# Substitutions in a minibinder against a Thermotogae heavy metal transport/detoxification protein

The target was a heavy metal transport/detoxification protein from Thermotogae.

Target sequence: MKIWIDGMSCEHCRKRVERQLEMLEEVRKVSVDLDSGIAFLSGAGLTPDRIVEAIKNAGYEVKEIEED

Starting binder sequence: SNPRLERILRVFERHFRSGERLAAFRAVVAEVAARMEAAGESEPSADNERALYRATGRLLSGDYSGQEINNIWDEVD

Here is the predicted structure of the unmutated complex.
Amino acid sequence: MKIWIDGMSCEHCRKRVERQLEMLEEVRKVSVDLDSGIAFLSGAGLTPDRIVEAIKNAGYEVKEIEED
Amino acid sequence: SNPRLERILRVFERHFRSGERLAAFRAVVAEVAARMEAAGESEPSADNERALYRATGRLLSGDYSGQEINNIWDEVD
């Protein structure tokens, strides 16, 4: 699953997004690339709604989600 | 004995309202410490850090929002 995130411009921003996503029990791996603004997730039972909520709770907005 | 793990415990321990949940968190930290010693690591690996993040989310979710837990982690860092 790939998530394009708007407003994430610094390492602190990246870290907050990473932590918020890793707290989700359905998530196994998180990789957040600051240069592209993309988060890469793997896991079981990932839902777009929970991911959008988690990103919003980190203080950012989801632009797009691409499910694989 | 690891300074980062000691700081994590010091910052988070006051946020637990249940001795049972605090004991569970300390067990996760101890497991991470043991893995680090066995591997000869001086800093937690990405996998070990993820285990700590997940433990705080699981054990504090009844008392704190995800945003509030994230703010406590900012205090560690």

All structures were predicted, and every outcome came from comparing modelled interfaces rather than from measurement.

## Mutant 1: binder positions 49, 53 and 54

For p.Glu49Val, p.Tyr53Gln and p.Arg54Phe, the computed call was far worse than the starting design. In binder helix 3, Tyr53 had hydrogen-bonded to target Lys15 and rested against target Arg19 and Glu22. Binder Arg54 had bonded to the target's Val27 backbone, while binder Glu49 had no steady partner. The mutant could not be placed reliably, possibly because glutamine lacks tyrosine's broad ring and the phenylalanine side chain cannot donate a hydrogen bond.

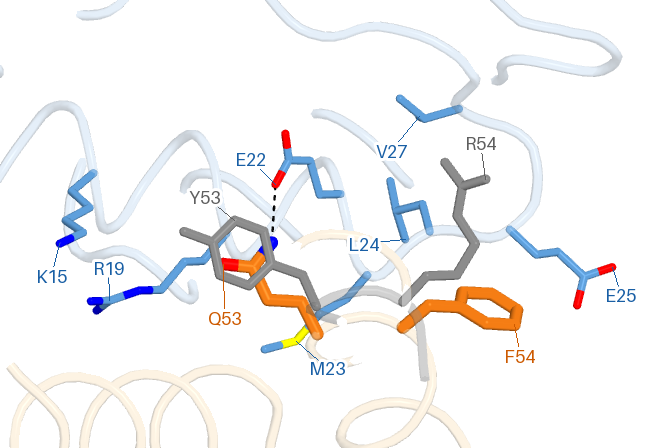
Binder p.Arg54Phe and p.Tyr53Gln, with old side chains in gray, new ones in orange, and target residues including Lys15, Arg19, Glu22 and Val27 in blue. Throughout, dashed lines are the polar contacts of just the one model drawn; the text counts only contacts that most of the models share.

## Mutant 2: binder positions 49, 66 and 77

The variant with p.Glu49Arg, p.Gly66Leu and p.Asp77Glu was predicted to bind far more strongly and became the running best. In binder helix 4, Gly66 had only grazed target Gln20, whereas Leu66 packed against target Met23, a natural hydrophobic partner. At the binder's tail, Glu77 kept the salt bridge to target Arg19 and also reached target Lys15. Binder Arg49 brushed target Glu18, and binder Gln67 gained a hydrogen bond to the target's Asn57 backbone. Covering the methionine plausibly helped, although no substitution was tested alone.

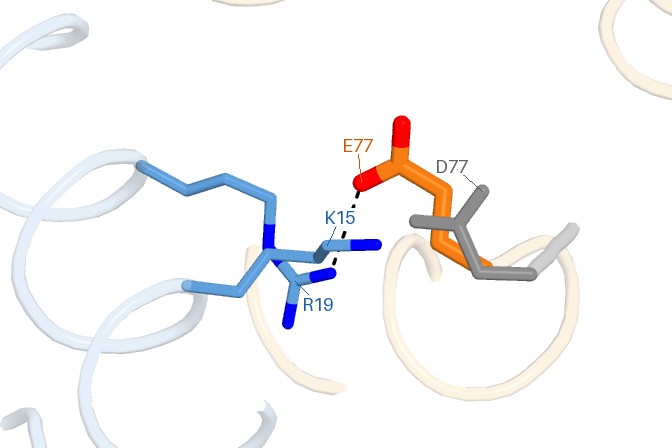
Binder p.Asp77Glu with target Lys15 and Arg19.

## Mutant 3: binder positions 50 and 69

Together, p.Arg50His and p.Ile69Trp strongly disfavored complex formation in the model and were discarded. Binder Arg50 had lain against target Glu22 and Arg28, bonding to the latter's backbone, and binder Ile69 had packed against target Met23. No dependable arrangement emerged. Histidine may have been too short for the backbone bond, or tryptophan too bulky beside the methionine.

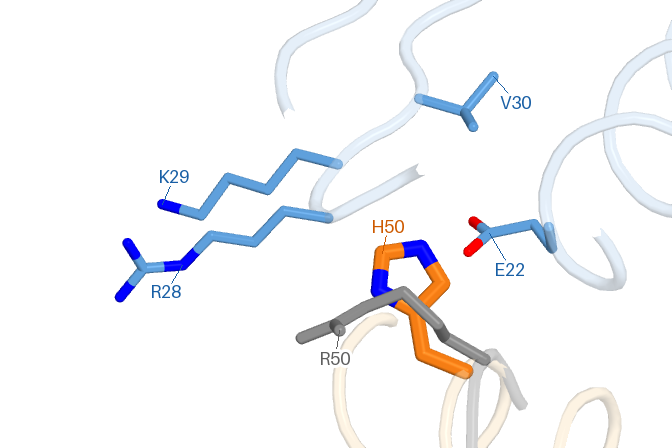
Binder p.Arg50His, laid onto the earlier design's pose, with target Glu22, Arg28, Lys29 and Val30.

## Mutant 4: binder positions 50, 54 and 69

With p.Arg50Phe, p.Arg54His and p.Ile69Asn, the binder was predicted to hold the target far more loosely, so the running best stood. Binder Phe50 preserved the packing against target Glu22 and Arg28 but lost the backbone hydrogen bond. Binder Arg54 had bonded to the target backbone at Leu24, Glu25 and Val27, residues that His54 merely skimmed. Binder Asn69 still met target Met23, though with a polar group. The result suggested that packing could not replace arginine's long reach to backbone carbonyls, but the loss of isoleucine may also have mattered.

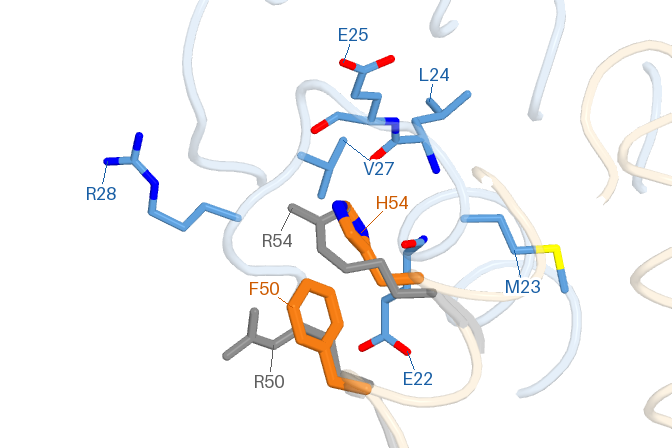
Binder p.Arg50Phe and p.Arg54His with target Glu22, Leu24, Glu25, Val27 and Arg28.

## Mutant 5: binder positions 50, 53 and 77

For p.Arg50Lys, p.Tyr53Gln and p.Glu77Asp, the prediction was far worse, and none was kept. In the running best, binder Arg50 engaged target Glu22 and Arg28, binder Tyr53 covered target Arg19 and Glu22, and binder Glu77 paired with that same Arg19. The mutant preserved every charge yet found no convincing placement, which suggested that side-chain shape and hydrogen-bond geometry also counted.

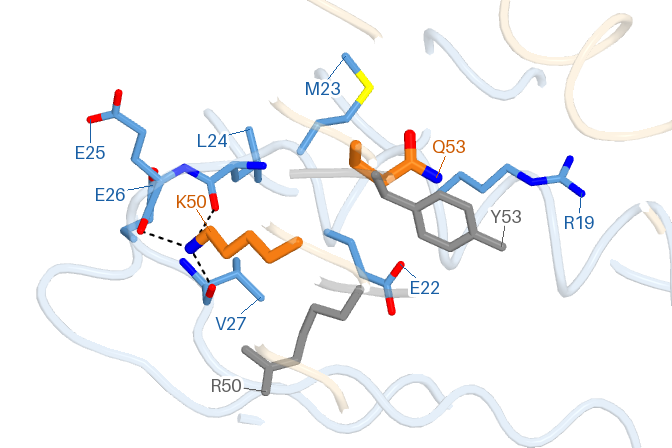
Binder p.Arg50Lys and p.Tyr53Gln with target Arg19, Glu22, Met23 and Val27.

## Mutant 6: binder positions 67 and 77

The variant with p.Gln67Ala and p.Glu77Asp was expected to bind more strongly and became the running best. Binder Ala67 gave up glutamine's packing and backbone hydrogen bond at target Asn57. Binder Asp77 retained the salt bridge to target Arg19 but no longer leaned on target Lys15, while binder Asn70 regained packing against target Arg16. These contacts did not readily explain the gain; alanine's preference for helices may have contributed.

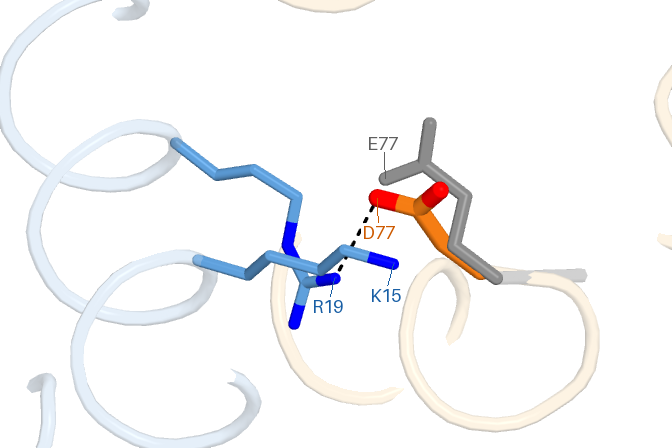
Binder p.Glu77Asp with target Lys15 and Arg19.

## Mutant 7: binder positions 57 and 71

In the model, p.Gly57Lys with p.Asn71Ala heavily disfavored complex formation, and both were dropped. Binder Gly57, in helix 3, had scarcely met target Met23; Lys57 packed against it and bonded to its backbone. However, binder Ala71 lost asparagine's hydrogen bond to target Arg16. Binder Asn70 also let go of that arginine, and binder Ile69 came off target Met23. The added lysine may have displaced helix 4, or removing the amide may have loosened it.

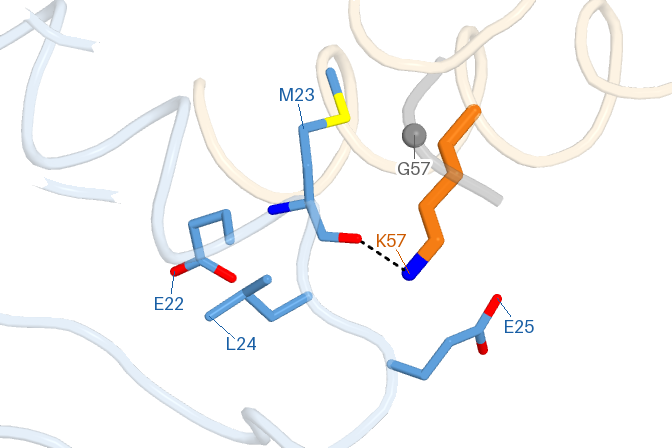
Binder p.Gly57Lys with target Glu22, Met23, Leu24 and Glu25.

## Mutant 8: binder positions 54 and 77

With p.Arg54Val and p.Asp77Asn, predicted binding was much looser, and the running best was retained. Binder Arg54 had hydrogen-bonded to the target backbone at Glu22 and Val27, whereas the short, nonpolar valine made only glancing contact. Neutral binder Asn77 lost the salt bridge to target Arg19. Polar anchors thus disappeared at both ends of the interface, and either loss could have explained the decline.

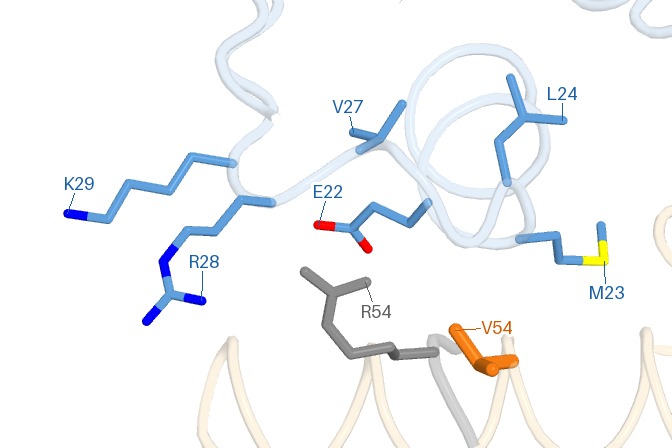
Binder p.Arg54Val with target Glu22, Met23, Leu24 and Val27.

## Mutant 9: binder positions 19, 67 and 77

For p.Gly19Pro, p.Ala67Ser and p.Asp77Glu, the computed call was better, making this the running best. Binder Ser67 restored a hydrogen bond to the target's Asn57 backbone using a small polar residue. Binder Glu77 kept the bridge to target Arg19 and bonded through its own backbone to target Lys15. Binder Pro19, in helix 2, had no steady target contact, like the glycine before it.

Elsewhere, target Glu18 gained a salt bridge with binder Arg49 and packing from binder Tyr53, while binder Arg50 reached target Lys29. Because swaps in both directions between aspartate and glutamate had accompanied improvements, charge appeared more important than length at binder position 77.

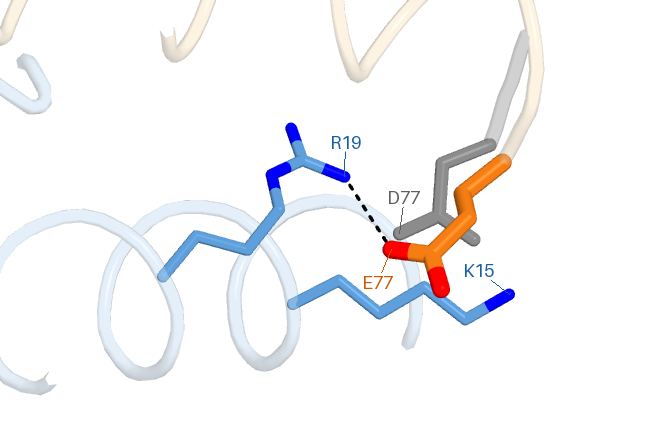
Binder p.Asp77Glu beside target Lys15 and Arg19.

## Mutant 10: binder positions 32 and 70

The variant with p.Val32Ile and p.Asn70Gln was predicted to bind far less strongly and was set aside. Binder Asn70 had nestled among target Arg16, Arg19 and Met23, hydrogen-bonding to the target's Arg16 backbone, Arg19 and Gln20. The mutant gave no trustworthy complex. Since binder Val32 had no steady target contact, the likelier cause was glutamine's extra methylene upsetting this close fit, although an effect of isoleucine on the fold was not excluded.

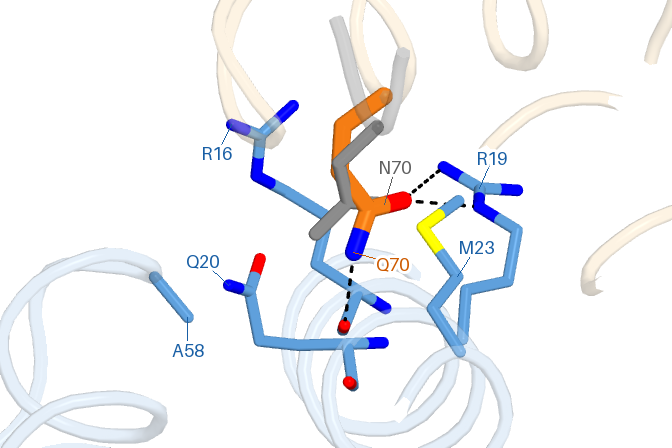
Binder p.Asn70Gln with target Arg16, Arg19, Gln20 and Met23.

## Mutant 11: binder positions 53, 66 and 70

Combined, p.Tyr53Lys, p.Leu66Val and p.Asn70Trp were computed to disfavor complex formation greatly and were not carried forward. Binder Tyr53 had spanned target Glu18, Arg19 and Glu22, and binder Leu66 had covered target Met23. The mutant's position was too uncertain to assign contacts. Lysine and valine probably offered poorer packing surfaces, and tryptophan may have overfilled the polar site of binder Asn70.

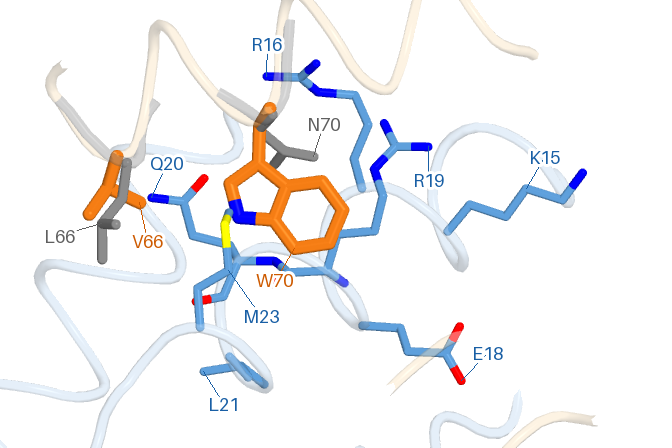
Binder p.Asn70Trp and p.Leu66Val, laid onto the earlier design's pose, with target Arg16, Arg19, Gln20 and Met23.

## Mutant 12: binder positions 49, 50 and 66

With p.Arg49His, p.Arg50Gln and p.Leu66Tyr, the binder was expected to grip far more loosely, leaving the running best unchanged. Binder His49 lost the salt bridge to target Glu18. Binder Gln50 still bonded to the target backbone but could not form arginine's bridge to target Glu22. Binder Tyr66 extended its packing from target Met23 to Leu24, while binder Glu77 lost its bridge to target Arg19. The wider packing apparently did not repay the lost charge pairing.

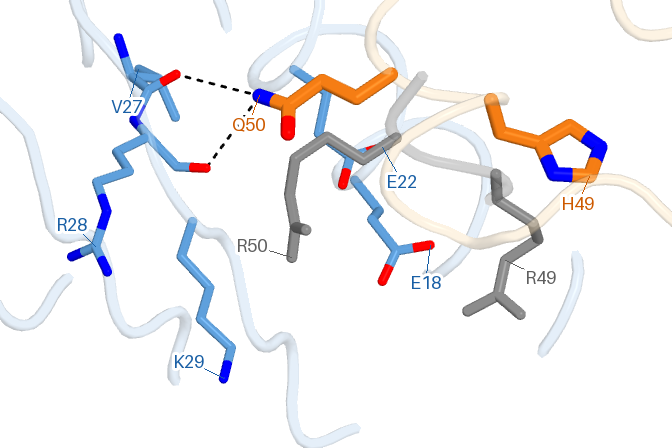
Binder p.Arg50Gln and p.Arg49His with target Glu18, Glu22, Val27 and Arg28.

## Mutant 13: binder positions 53 and 70

For p.Tyr53Ile and p.Asn70Asp, the modelled result was far worse, and neither was adopted. No binding mode was resolved with confidence. Aspartate matches asparagine in size and might seem suited to the target's arginines, but its side chain cannot donate a hydrogen bond, as binder Asn70 presumably did to the target's Arg16 backbone. Branched isoleucine may also have fitted poorly where tyrosine had lain across target Glu18, Arg19 and Glu22.

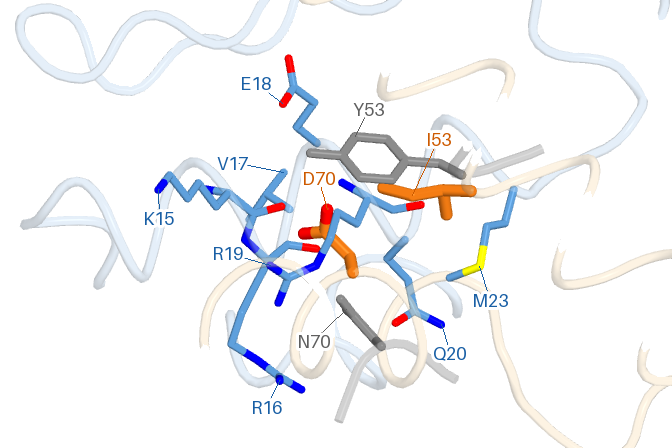
Binder p.Asn70Asp and p.Tyr53Ile, laid onto the earlier design's pose, with target Arg16, Glu18, Arg19 and Gln20.

## Mutant 14: binder positions 70, 74 and 77

The variant with p.Asn70Phe, p.Asp74Arg and p.Glu77Leu was predicted to bind much less strongly and was rejected. Binder Asp74 had packed against target His12 and formed salt bridges with target Arg16 and Arg19, the latter shared with binder Glu77. The model could not settle on a complex. Removing both acids and adding a positive charge probably turned attraction into repulsion, while phenylalanine lacked the hydrogen-bonding amide of binder Asn70.

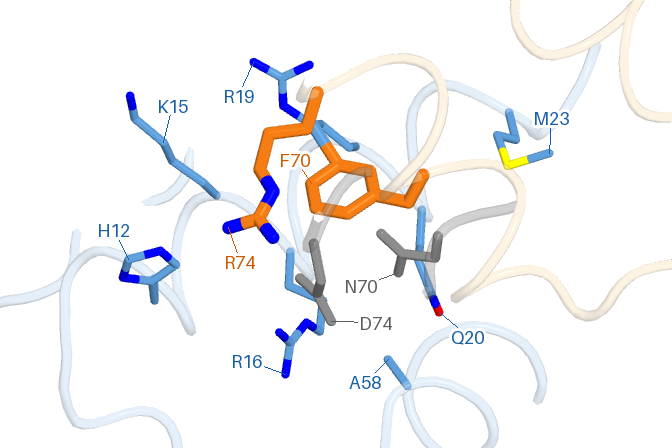
Binder p.Asn70Phe and p.Asp74Arg with target His12, Arg16, Arg19 and Gln20.

## Mutant 15: binder positions 50, 70 and 74

Together, p.Arg50Gln, p.Asn70Leu and p.Asp74Leu sharply disfavored predicted complex formation, so the running best remained. The mutant had no credible docked position. Leucine could reproduce neither the side-chain hydrogen bonds of binder Asn70 nor the salt bridges of binder Asp74, and glutamine removed the charge facing target Glu22. Hydrophobic side chains seemed a poor match for target Arg16 and Arg19, whose charges are costly to bury unpaired.

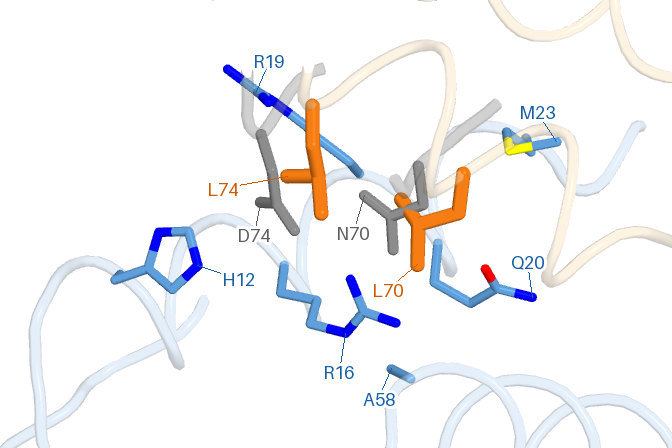
Binder p.Asn70Leu and p.Asp74Leu with target His12, Arg16, Arg19 and Gln20.

## Mutant 16: binder positions 53, 71 and 74

With p.Tyr53Phe, p.Asn71Asp and p.Asp74Gly, modelled binding was far looser, and the substitutions were discarded. Binder Phe53 stayed against target Arg19 and Glu22 but left target Glu18, which also lost its bridge to binder Arg49. Binder Asp71 turned a hydrogen bond with target Arg16 into a salt bridge, whereas binder Gly74 hardly reached target Arg19. The new charge pair apparently could not offset the missing aspartate, the missing tyrosine hydroxyl or glycine's tendency to weaken helices.

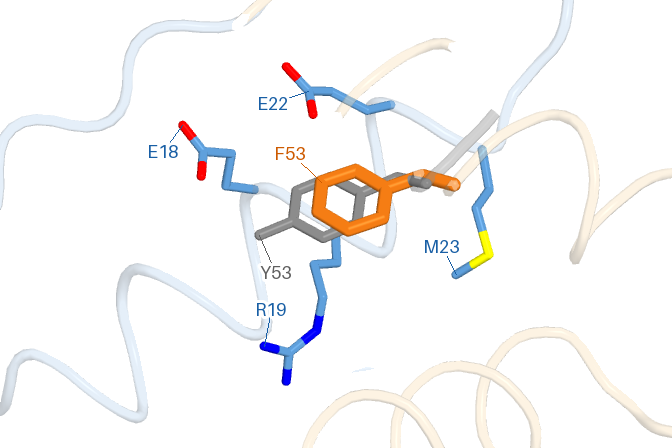
Binder p.Tyr53Phe with target Glu18, Arg19, Glu22 and Met23.

## The best design and what the predictions favored

Mutant 9 was the best overall, with a confidently modelled interface and far better predicted binding than the start. It carried p.Gly19Pro, p.Glu49Arg, p.Gly66Leu, p.Gln67Ser and p.Asp77Glu.

Final binder sequence: SNPRLERILRVFERHFRSPERLAAFRAVVAEVAARMEAAGESEPSADNRRALYRATGRLLSGDYSLSEINNIWDEVE

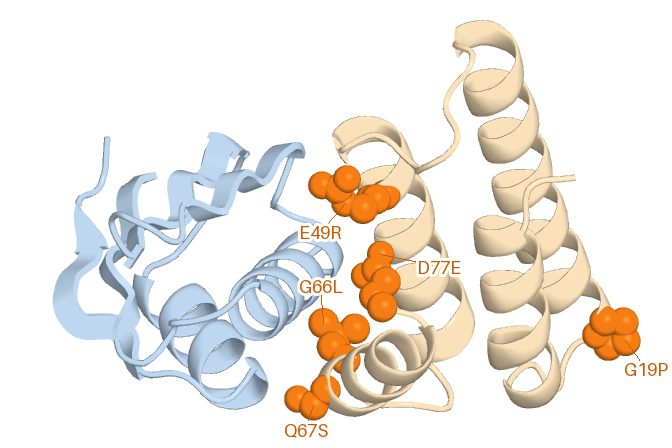
The whole final complex, with the target in pale blue, the binder in pale orange and side chains that differ from the start as orange spheres.

Because substitutions always came in groups, individual preferences remained inferences. Opposite target Arg16, Arg19 and Gln20, the predictions favored a compact amide at binder position 70, aspartate at 74 and either acidic residue at 77. Binder Asn71 added hydrogen bonding, and binder Trp73, never varied, lay against target Arg19. Around target Met23, the favored binder residues were aliphatic Leu66 and Ile69, with glycine retained at 57. A small residue sufficed at binder position 67, where serine reached the target's Asn57 backbone.

On binder helix 3, the predictions favored Arg49 and Arg50 to pair with target Glu18 and Glu22, a tyrosine at 53 to lie across the target helix, and the long donors at 50 and 54 to reach the target backbone at Arg28 and Val27. They disfavored combinations that replaced binder Asn70 or Tyr53, even conservatively, shortened those arginines, or removed the negative charges facing target Arg16 and Arg19.